# A nanobody against a SWIM-type domain protein

The starting design was a nanobody that lay across two helices and a neighbouring strand and loop of its target, a SWIM-type domain-containing protein from Sphingomonadaceae. All structures and effects on binding described here were computed, not measured.

Target sequence: MGAGHNEEKFKAAILLRSESKIWAEAKSEWELHLVYDDPSERACECGHQPIIQICVIRNKDNSNEAEVGNVCVHRFMKLASQRVLSVLKRVRWDLKKSLNPAALDLFARRGVISTEEKEDYLDYWRKRTNLTDEQKDQKNDINMRVIKYADEEAARLIANFAKHGLKPRL

Starting nanobody: QVQLQESGGGLVQPGGSLRLSCAASGTTFSRGLLGWYRQAPGKERELVASIFYSGATTYAESVEGRFTISRDNVKNTLYLQMNSLKPEDTAMYYCRDFYSGSWGQGTQVTVSS

This is the structural model for those sequences.
Amino acid sequence: MGAGHNEEKFKAAILLRSESKIWAEAKSEWELHLVYDDPSERACECGHQPIIQICVIRNKDNSNEAEVGNVCVHRFMKLASQRVLSVLKRVRWDLKKSLNPAALDLFARRGVISTEEKEDYLDYWRKRTNLTDEQKDQKNDINMRVIKYADEEAARLIANFAKHGLKPRL
Amino acid sequence: QVQLQESGGGLVQPGGSLRLSCAASGTTFSRGLLGWYRQAPGKERELVASIFYSGATTYAESVEGRFTISRDNVKNTLYLQMNSLKPEDTAMYYCRDFYSGSWGQGTQVTVSS
């Protein structure tokens, strides 16, 4: 399928859930809410093959949510989903690795970490060595809390989608 | 690259139980998603159960209530407890580390009277 075909289906689905009927305005109503991997490989409504990387976006104006493939949300809404997905995968392999600013912003907005913890982490996130013991402990704690949150939300969303289908994937 | 080895399959009568194990070698499992898949003759491979590092789980409807997935992060081992087995559970069972993409060689489960 061509990008234009998928783009029109995607935009129509988002507009349906938006306050504005004008794409430029409607697009700005939405923010990245969660990212996760779904092992079931279920097909998305936009016509792409089964999507594994799922983004939950939330409308700031009406609290509507949509589950969207990472490709579509990146291309058409320019949200930082790929940066968050990739760094979560890296940290899952090695807790000594750091989250990036996009992930820290997301999880601070979700209340998983405090604003102070985000600011502290931003002071050391680029360092590969020379962290203090306190920074190493804080990084490990934050990374584990983020993983726990992402796991629990993903499992809940996968189970809810399978049983109810109330939020079709785009 | 992680290498996976399943064990615990076999022949069992309907209503019986089996416990599958999957051990990782070469490296540990990821701190991500692990799962059990199965493939019956002539059918596509399907996800049976998955478990996140935190312990959160998902199950296929066909096995919910009968199968229990678990992981031991210290022993680096994934398990599938299968109870109340039915002939339709007959399949080759595979474990998978979702983030490495690795598969095991599989272990056969045959449920037959």

Residues are numbered sequentially along each chain, not by an antibody convention. CDR1 met the target's helical Arg92 and Trp93. CDR2 followed the other helix from Asp151 to Ile158, with the binder's Phe52 against it and Ser54 hydrogen-bonded to Asp151. CDR3 reached from Trp93 to the target's Asp37, Pro39 and Glu41.

## Lys31, Phe53 and Val98

With lysine in place of Arg31, phenylalanine in place of Tyr53 and valine in place of Phe98, predicted affinity was higher. Lys31 rested against the target's Trp93 without the arginine's hydrogen bonds, Phe53 only grazed Asp151, and Val98 kept Pro39 but lost Ile52. The binder's Arg45 gained a salt bridge to Glu41, but the otherwise thinner contacts do not readily explain the gain. This became the working design.

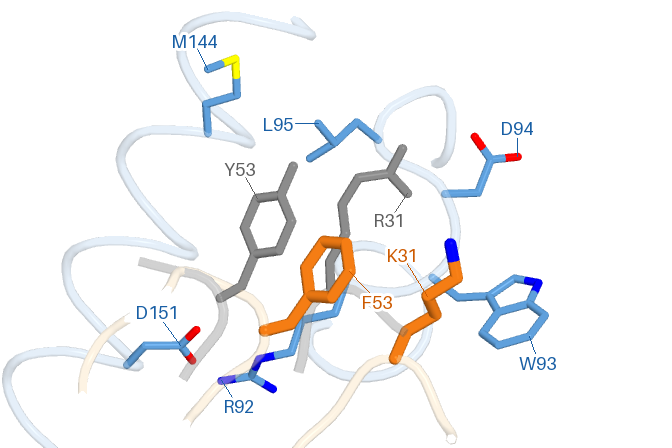
Lysine in place of Arg31 and phenylalanine in place of Tyr53 near the target's Trp93 and Asp151, with old side chains gray, new ones orange and target residues blue. In every panel, a dashed line is a polar contact in that particular model; the text follows the consensus of the predictions, so the two can differ.

## Asn30, Gly52 and Ile54

Asparagine in place of Ser30, glycine in place of Phe52 and isoleucine in place of Ser54 brought a large predicted loss. The nanobody could not be placed reliably. Ser30 had been peripheral, but Phe52 had covered the target's Asp151, Ala154, Ala155 and Ile158. Removing that ring, along with the hydroxyl beside Asp151, probably undermined CDR2.

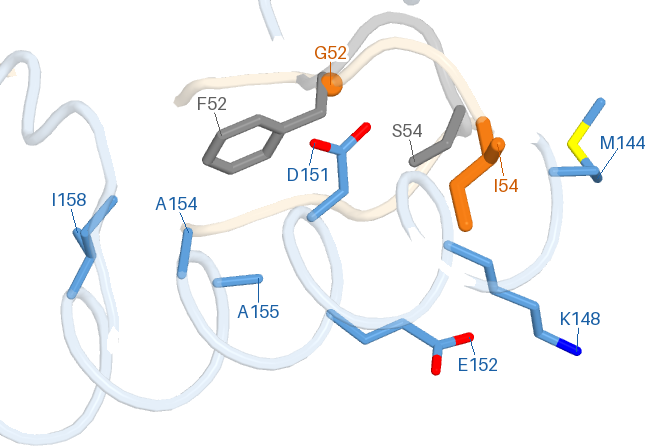
Glycine in place of Phe52 and isoleucine in place of Ser54, by the target's Asp151, Ala154 and Ala155.

## Ala30, Ser52 and Ser56

A design with alanine in place of Ser30, serine in place of Phe52 and serine in place of Ala56 underperformed badly in silico. Ala30 made no lasting contact, Ser56 lost the target's Glu152, and the binder's Arg45 lost its salt bridge. Ser52 hydrogen-bonded to Asp151 but gave up Ala154, Ala155 and Ile158, suggesting that a polar contact was poor compensation for covering this nonpolar patch.

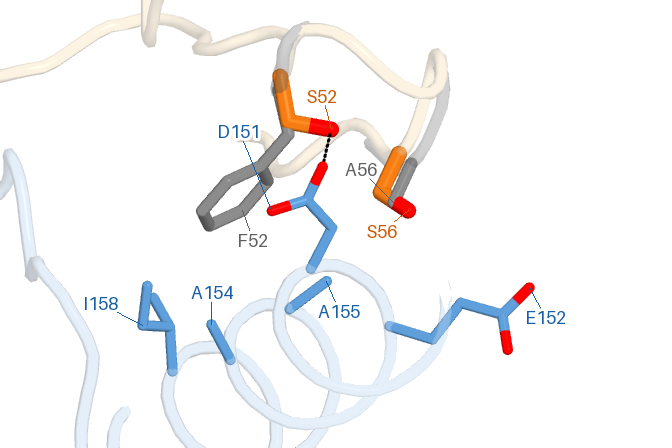
Serine in place of both Phe52 and Ala56, near the target's Asp151, Glu152 and Ala155.

## Met52, Gly57 and Lys96

Methionine in place of Phe52, glycine in place of Thr57 and lysine in place of Arg96 were together predicted to be very damaging. No trustworthy pose emerged. Thr57 and Arg96 had made only marginal contact, so suspicion falls on position 52, where a flexible hydrophobic chain may not replace a flat ring. Glycine could also have loosened CDR2.

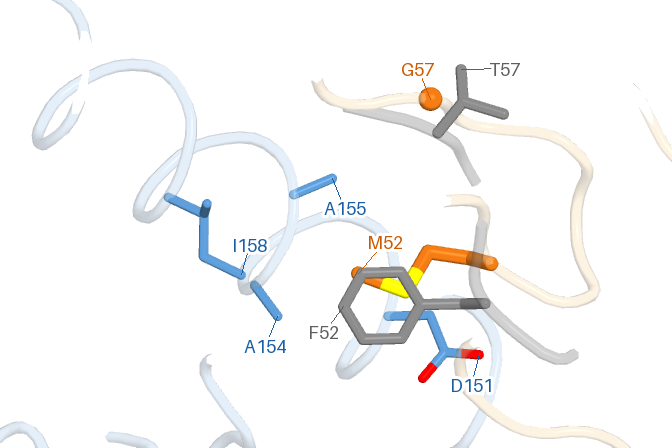
Methionine in place of Phe52 and glycine in place of Thr57, beside the target's Ala154, Ala155 and Ile158.

## Tyr53, Arg56 and Trp99

Predicted affinity was far lower with tyrosine in place of Phe53, arginine in place of Ala56 and tryptophan in place of Tyr99. The binding mode became uncertain. Ala56 had sat against the target's Asp151 and Glu152, perhaps too closely to admit arginine despite its complementary charge. Tryptophan also lacked the hydroxyl of Tyr99, which had touched Asp37 and hydrogen-bonded to Arg92.

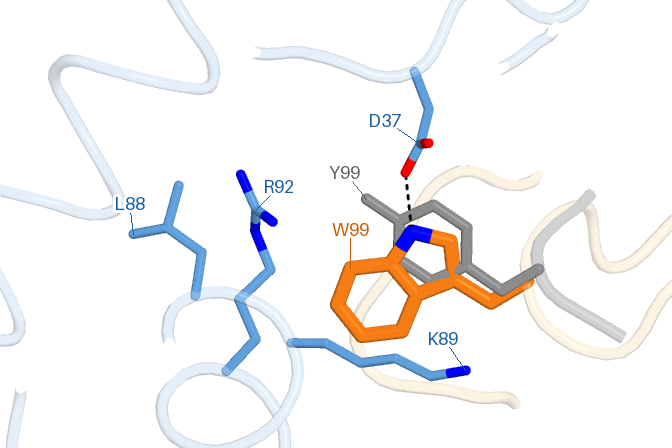
Tryptophan in place of Tyr99, near the target's Asp37, Lys89 and Arg92.

## Thr30, Thr52 and Leu53

Threonine in place of Ser30, threonine in place of Phe52 and leucine in place of Phe53 were predicted to be strongly deleterious as a set. The complex could not be modelled convincingly. Ser30 and Phe53 had only skimmed the target, so the likelier cost lay in asking a short threonine to span the helix face beneath Phe52.

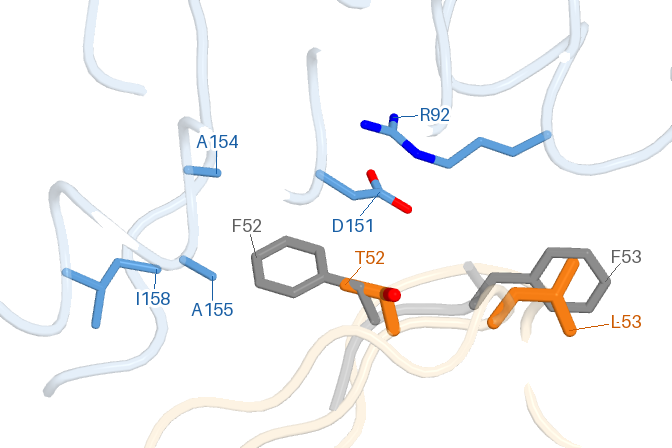
Threonine in place of Phe52 and leucine in place of Phe53, overlaid on the earlier pose near the target's Asp151 and Ala155.

## Thr50, His96 and Leu99

Threonine in place of Ser50, histidine in place of Arg96 and leucine in place of Tyr99 were predicted to be neutral overall. Thr50 settled against the target's Pro39, while His96 had no consistent partner. Leu99 exchanged the tyrosine's Asp37 contact and Arg92 hydrogen bond for packing against Lys89, Arg92 and Trp93, whose long or aromatic side chains offer nonpolar surface. Gains and losses may have cancelled, and the working design stayed unchanged.

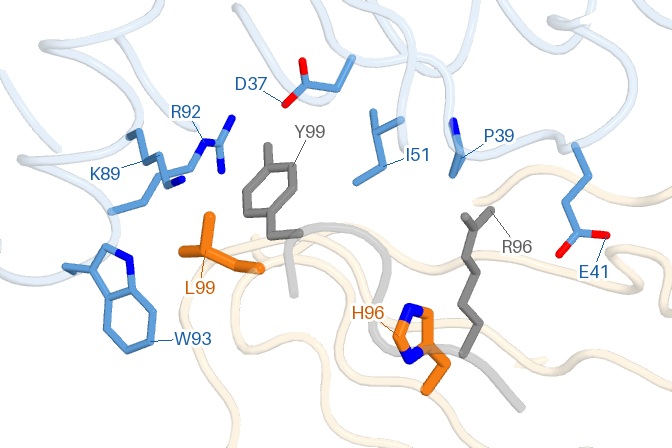
Leucine in place of Tyr99 and histidine in place of Arg96, with the target's Pro39, Glu41, Arg92 and Trp93.

## His53, Gly54 and Ser99

A steep predicted loss followed histidine in place of Phe53, glycine in place of Ser54 and serine in place of Tyr99. No dependable placement was found. Glycine removed the side chain that had hydrogen-bonded to the target's Asp151, and Ser99 was probably too short to fill the space by Asp37 and Arg92.

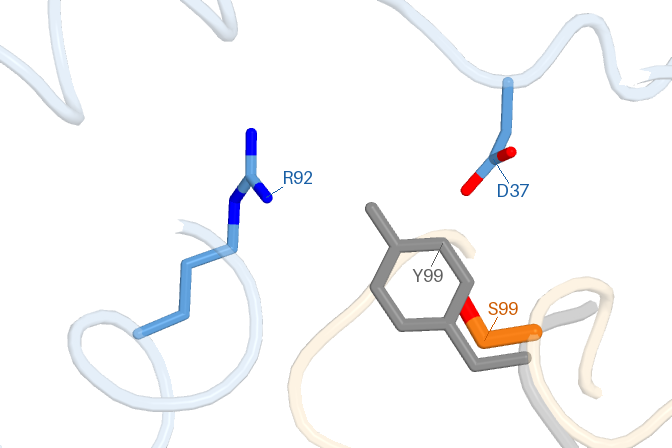
Serine in place of Tyr99, overlaid on the earlier pose beside the target's Asp37 and Arg92.

## Tyr53, Asn58 and Phe98

The design with tyrosine in place of Phe53, asparagine in place of Thr58 and phenylalanine in place of Val98 outperformed the working design in silico and replaced it. The pose shifted. Tyr53 regained the target's Met144 and a backbone hydrogen bond to Asp151, and Phe98 touched Pro39 and Ile51. Asn58 kept the threonine's packing against Ala155 and Ile158 while its amide bonded to the Ala155 backbone. These additions apparently outweighed losses that included the binder's Arg45 salt bridge. Only Lys31 and Asn58 now differed from the start.

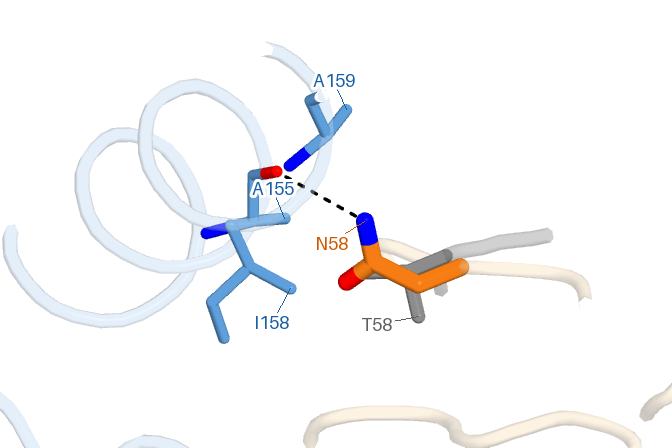
Asparagine in place of Thr58, beside the target's Ala155, Ile158 and Ala159.

## Asn54, Val58 and Lys99

Asparagine in place of Ser54, valine in place of Asn58 and lysine in place of Tyr99 sharply lowered predicted affinity. The model gave no reliable arrangement. Each original residue had made a hydrogen bond, to the target's Asp151, Ala155 and Asp37 respectively. Lysine may also have been unwelcome beside the positively charged Lys89 and Arg92.

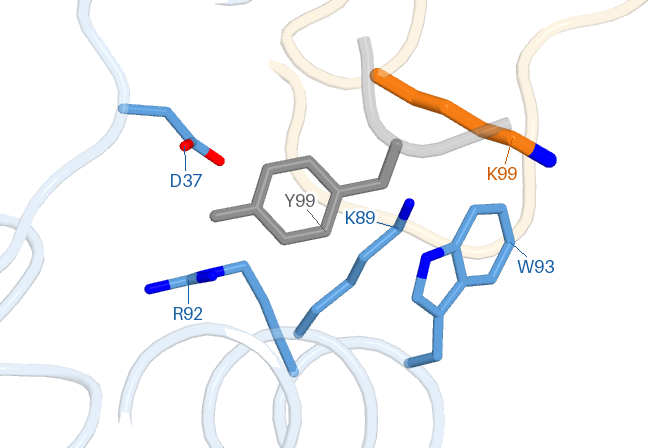
Lysine in place of Tyr99, among the target's Asp37, Lys89, Arg92 and Trp93.

## Phe53, Gly54 and Arg100

Combining phenylalanine in place of Tyr53, glycine in place of Ser54 and arginine in place of Ser100 was predicted to be highly damaging. Phe53 still met the target's Met144 and Arg100 still met Trp93, but the hydrogen bonds from positions 53 and 54 to Asp151 disappeared. Since Phe53 had appeared in an earlier predicted gain, losing the serine seems the likelier cause.

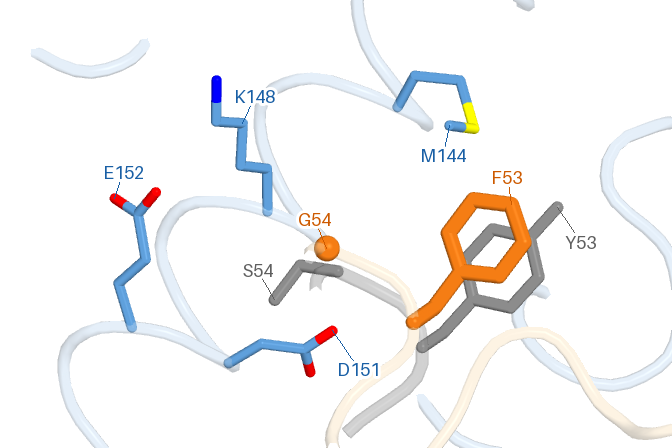
Glycine in place of Ser54 and phenylalanine in place of Tyr53, near the target's Met144, Lys148 and Asp151.

## His28, Arg54 and Phe56

With histidine in place of Thr28, arginine in place of Ser54 and phenylalanine in place of Ala56, the design underperformed severely in silico. Its position on the target was unresolved. Thr28 had merely brushed the target's Trp93, whereas Ser54 had nestled against Lys148 and Asp151, with Ala56 close by. Bulky replacements there plausibly crowded the helix.

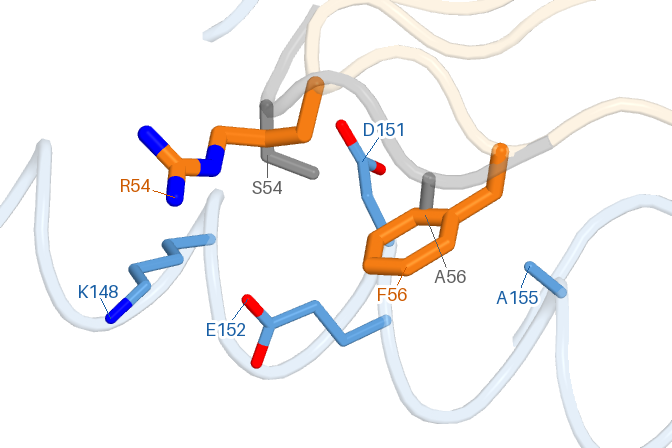
Arginine in place of Ser54 and phenylalanine in place of Ala56, by the target's Lys148, Asp151 and Glu152.

## Tyr31, Tyr52 and Ala53

Tyrosine in place of Lys31, tyrosine in place of Phe52 and alanine in place of Tyr53 produced a large predicted loss. Tyr31 touched the target's Arg92 without the former backbone hydrogen bonds, and Ala53 lost Met144 and the bond to Asp151. Tyr52 bonded to the Asp37 backbone but left Ala155 and Ile158, as though its hydroxyl had drawn the ring off the helix.

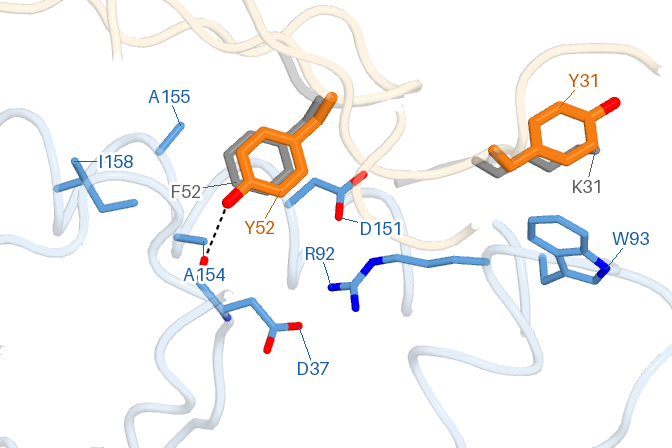
Tyrosine in place of both Phe52 and Lys31, with the target's Asp37, Arg92 and Ala155.

## Tyr28, Gln32 and Leu58

Tyrosine in place of Thr28, glutamine in place of Gly32 and leucine in place of Asn58 were jointly predicted to be advantageous, giving a new working design. The pose shifted, and Lys31 let go of the target's Arg92 and Leu95. Tyr28 lay against Trp93, which threonine had scarcely reached. Gln32 leaned on Arg92 and hydrogen-bonded to the Lys89 backbone, as glycine had not. Leu58 traded the Ala155 hydrogen bond for packing against Ile158 and Ala159, a natural hydrophobic match. Any of these could have contributed.

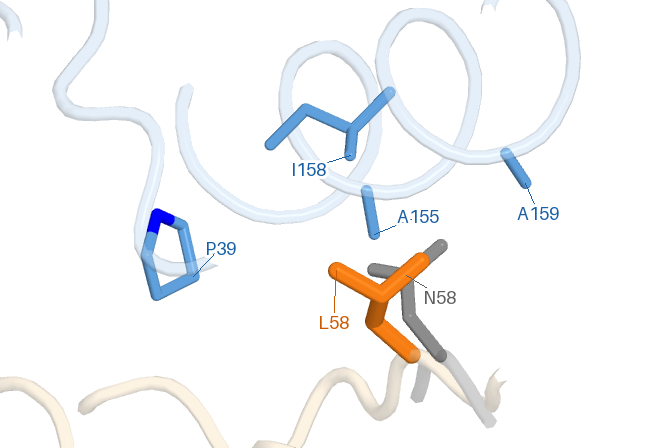
Leucine in place of Asn58, near the target's Ala155, Ile158 and Ala159.

## Phe28, Asn50 and Phe96

Predicted affinity fell far with phenylalanine in place of Tyr28, asparagine in place of Ser50 and phenylalanine in place of Arg96. Phe28 retained the target's Trp93, Asn50 found no steady partner, and Phe96 touched Pro39 without the arginine's salt bridge to Glu41. The pose moved, breaking the binder's Gln32 and Tyr37 hydrogen bonds. Since His96 had been tolerated in an earlier pose, this wider rearrangement may have mattered more than charge alone.

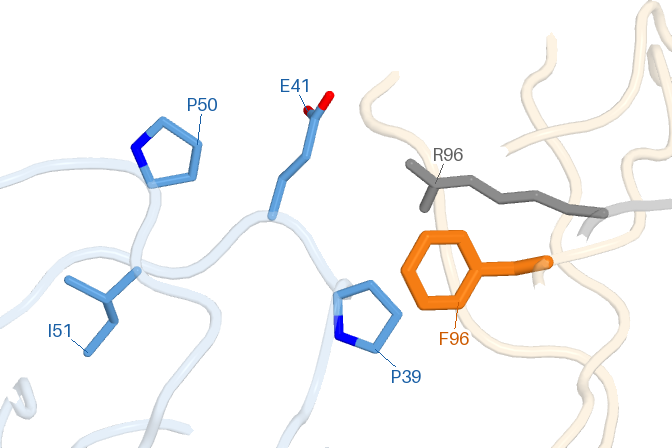
Phenylalanine in place of Arg96, beside the target's Pro39 and Glu41.

## What the target wants

The best design carried Tyr28, Lys31, Gln32 and Leu58. It far outperformed the start in silico, with a confidently predicted interface.

Final nanobody: QVQLQESGGGLVQPGGSLRLSCAASGTYFSKQLLGWYRQAPGKERELVASIFYSGATLYAESVEGRFTISRDNVKNTLYLQMNSLKPEDTAMYYCRDFYSGSWGQGTQVTVSS

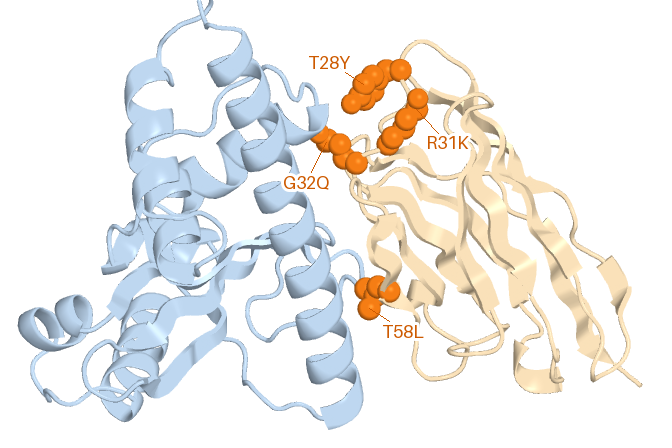
The final complex, with the target pale blue, the binder pale orange and side chains that differ from the start as orange spheres.

Substitutions always came in groups, so individual preferences remain inferences. The predictions most consistently favor keeping the binder's Phe52 over the target's Ala154 and Ala155, and Ser54 hydrogen-bonded to Asp151. Every design that replaced either suffered a large predicted loss. They also favor an aromatic residue at binder position 53, a small alanine at 56, and leucine at 58 against the target's Ile158 and Ala159.

At the other helix, they favor an aromatic ring at binder position 28 against Trp93, and glutamine at 32 reaching the Lys89 backbone. Around the target's Pro39, they favor hydrophobic side chains such as the binder's Leu33, Leu47 and Phe98, with Arg96 paired to Glu41. Binder position 99 suited tyrosine and tolerated leucine, whereas tryptophan, serine and lysine appeared only in large predicted losses. Above all, the predictions argue against losing the ring at 52, removing the hydroxyl at 54, or adding bulk at 54 and 56.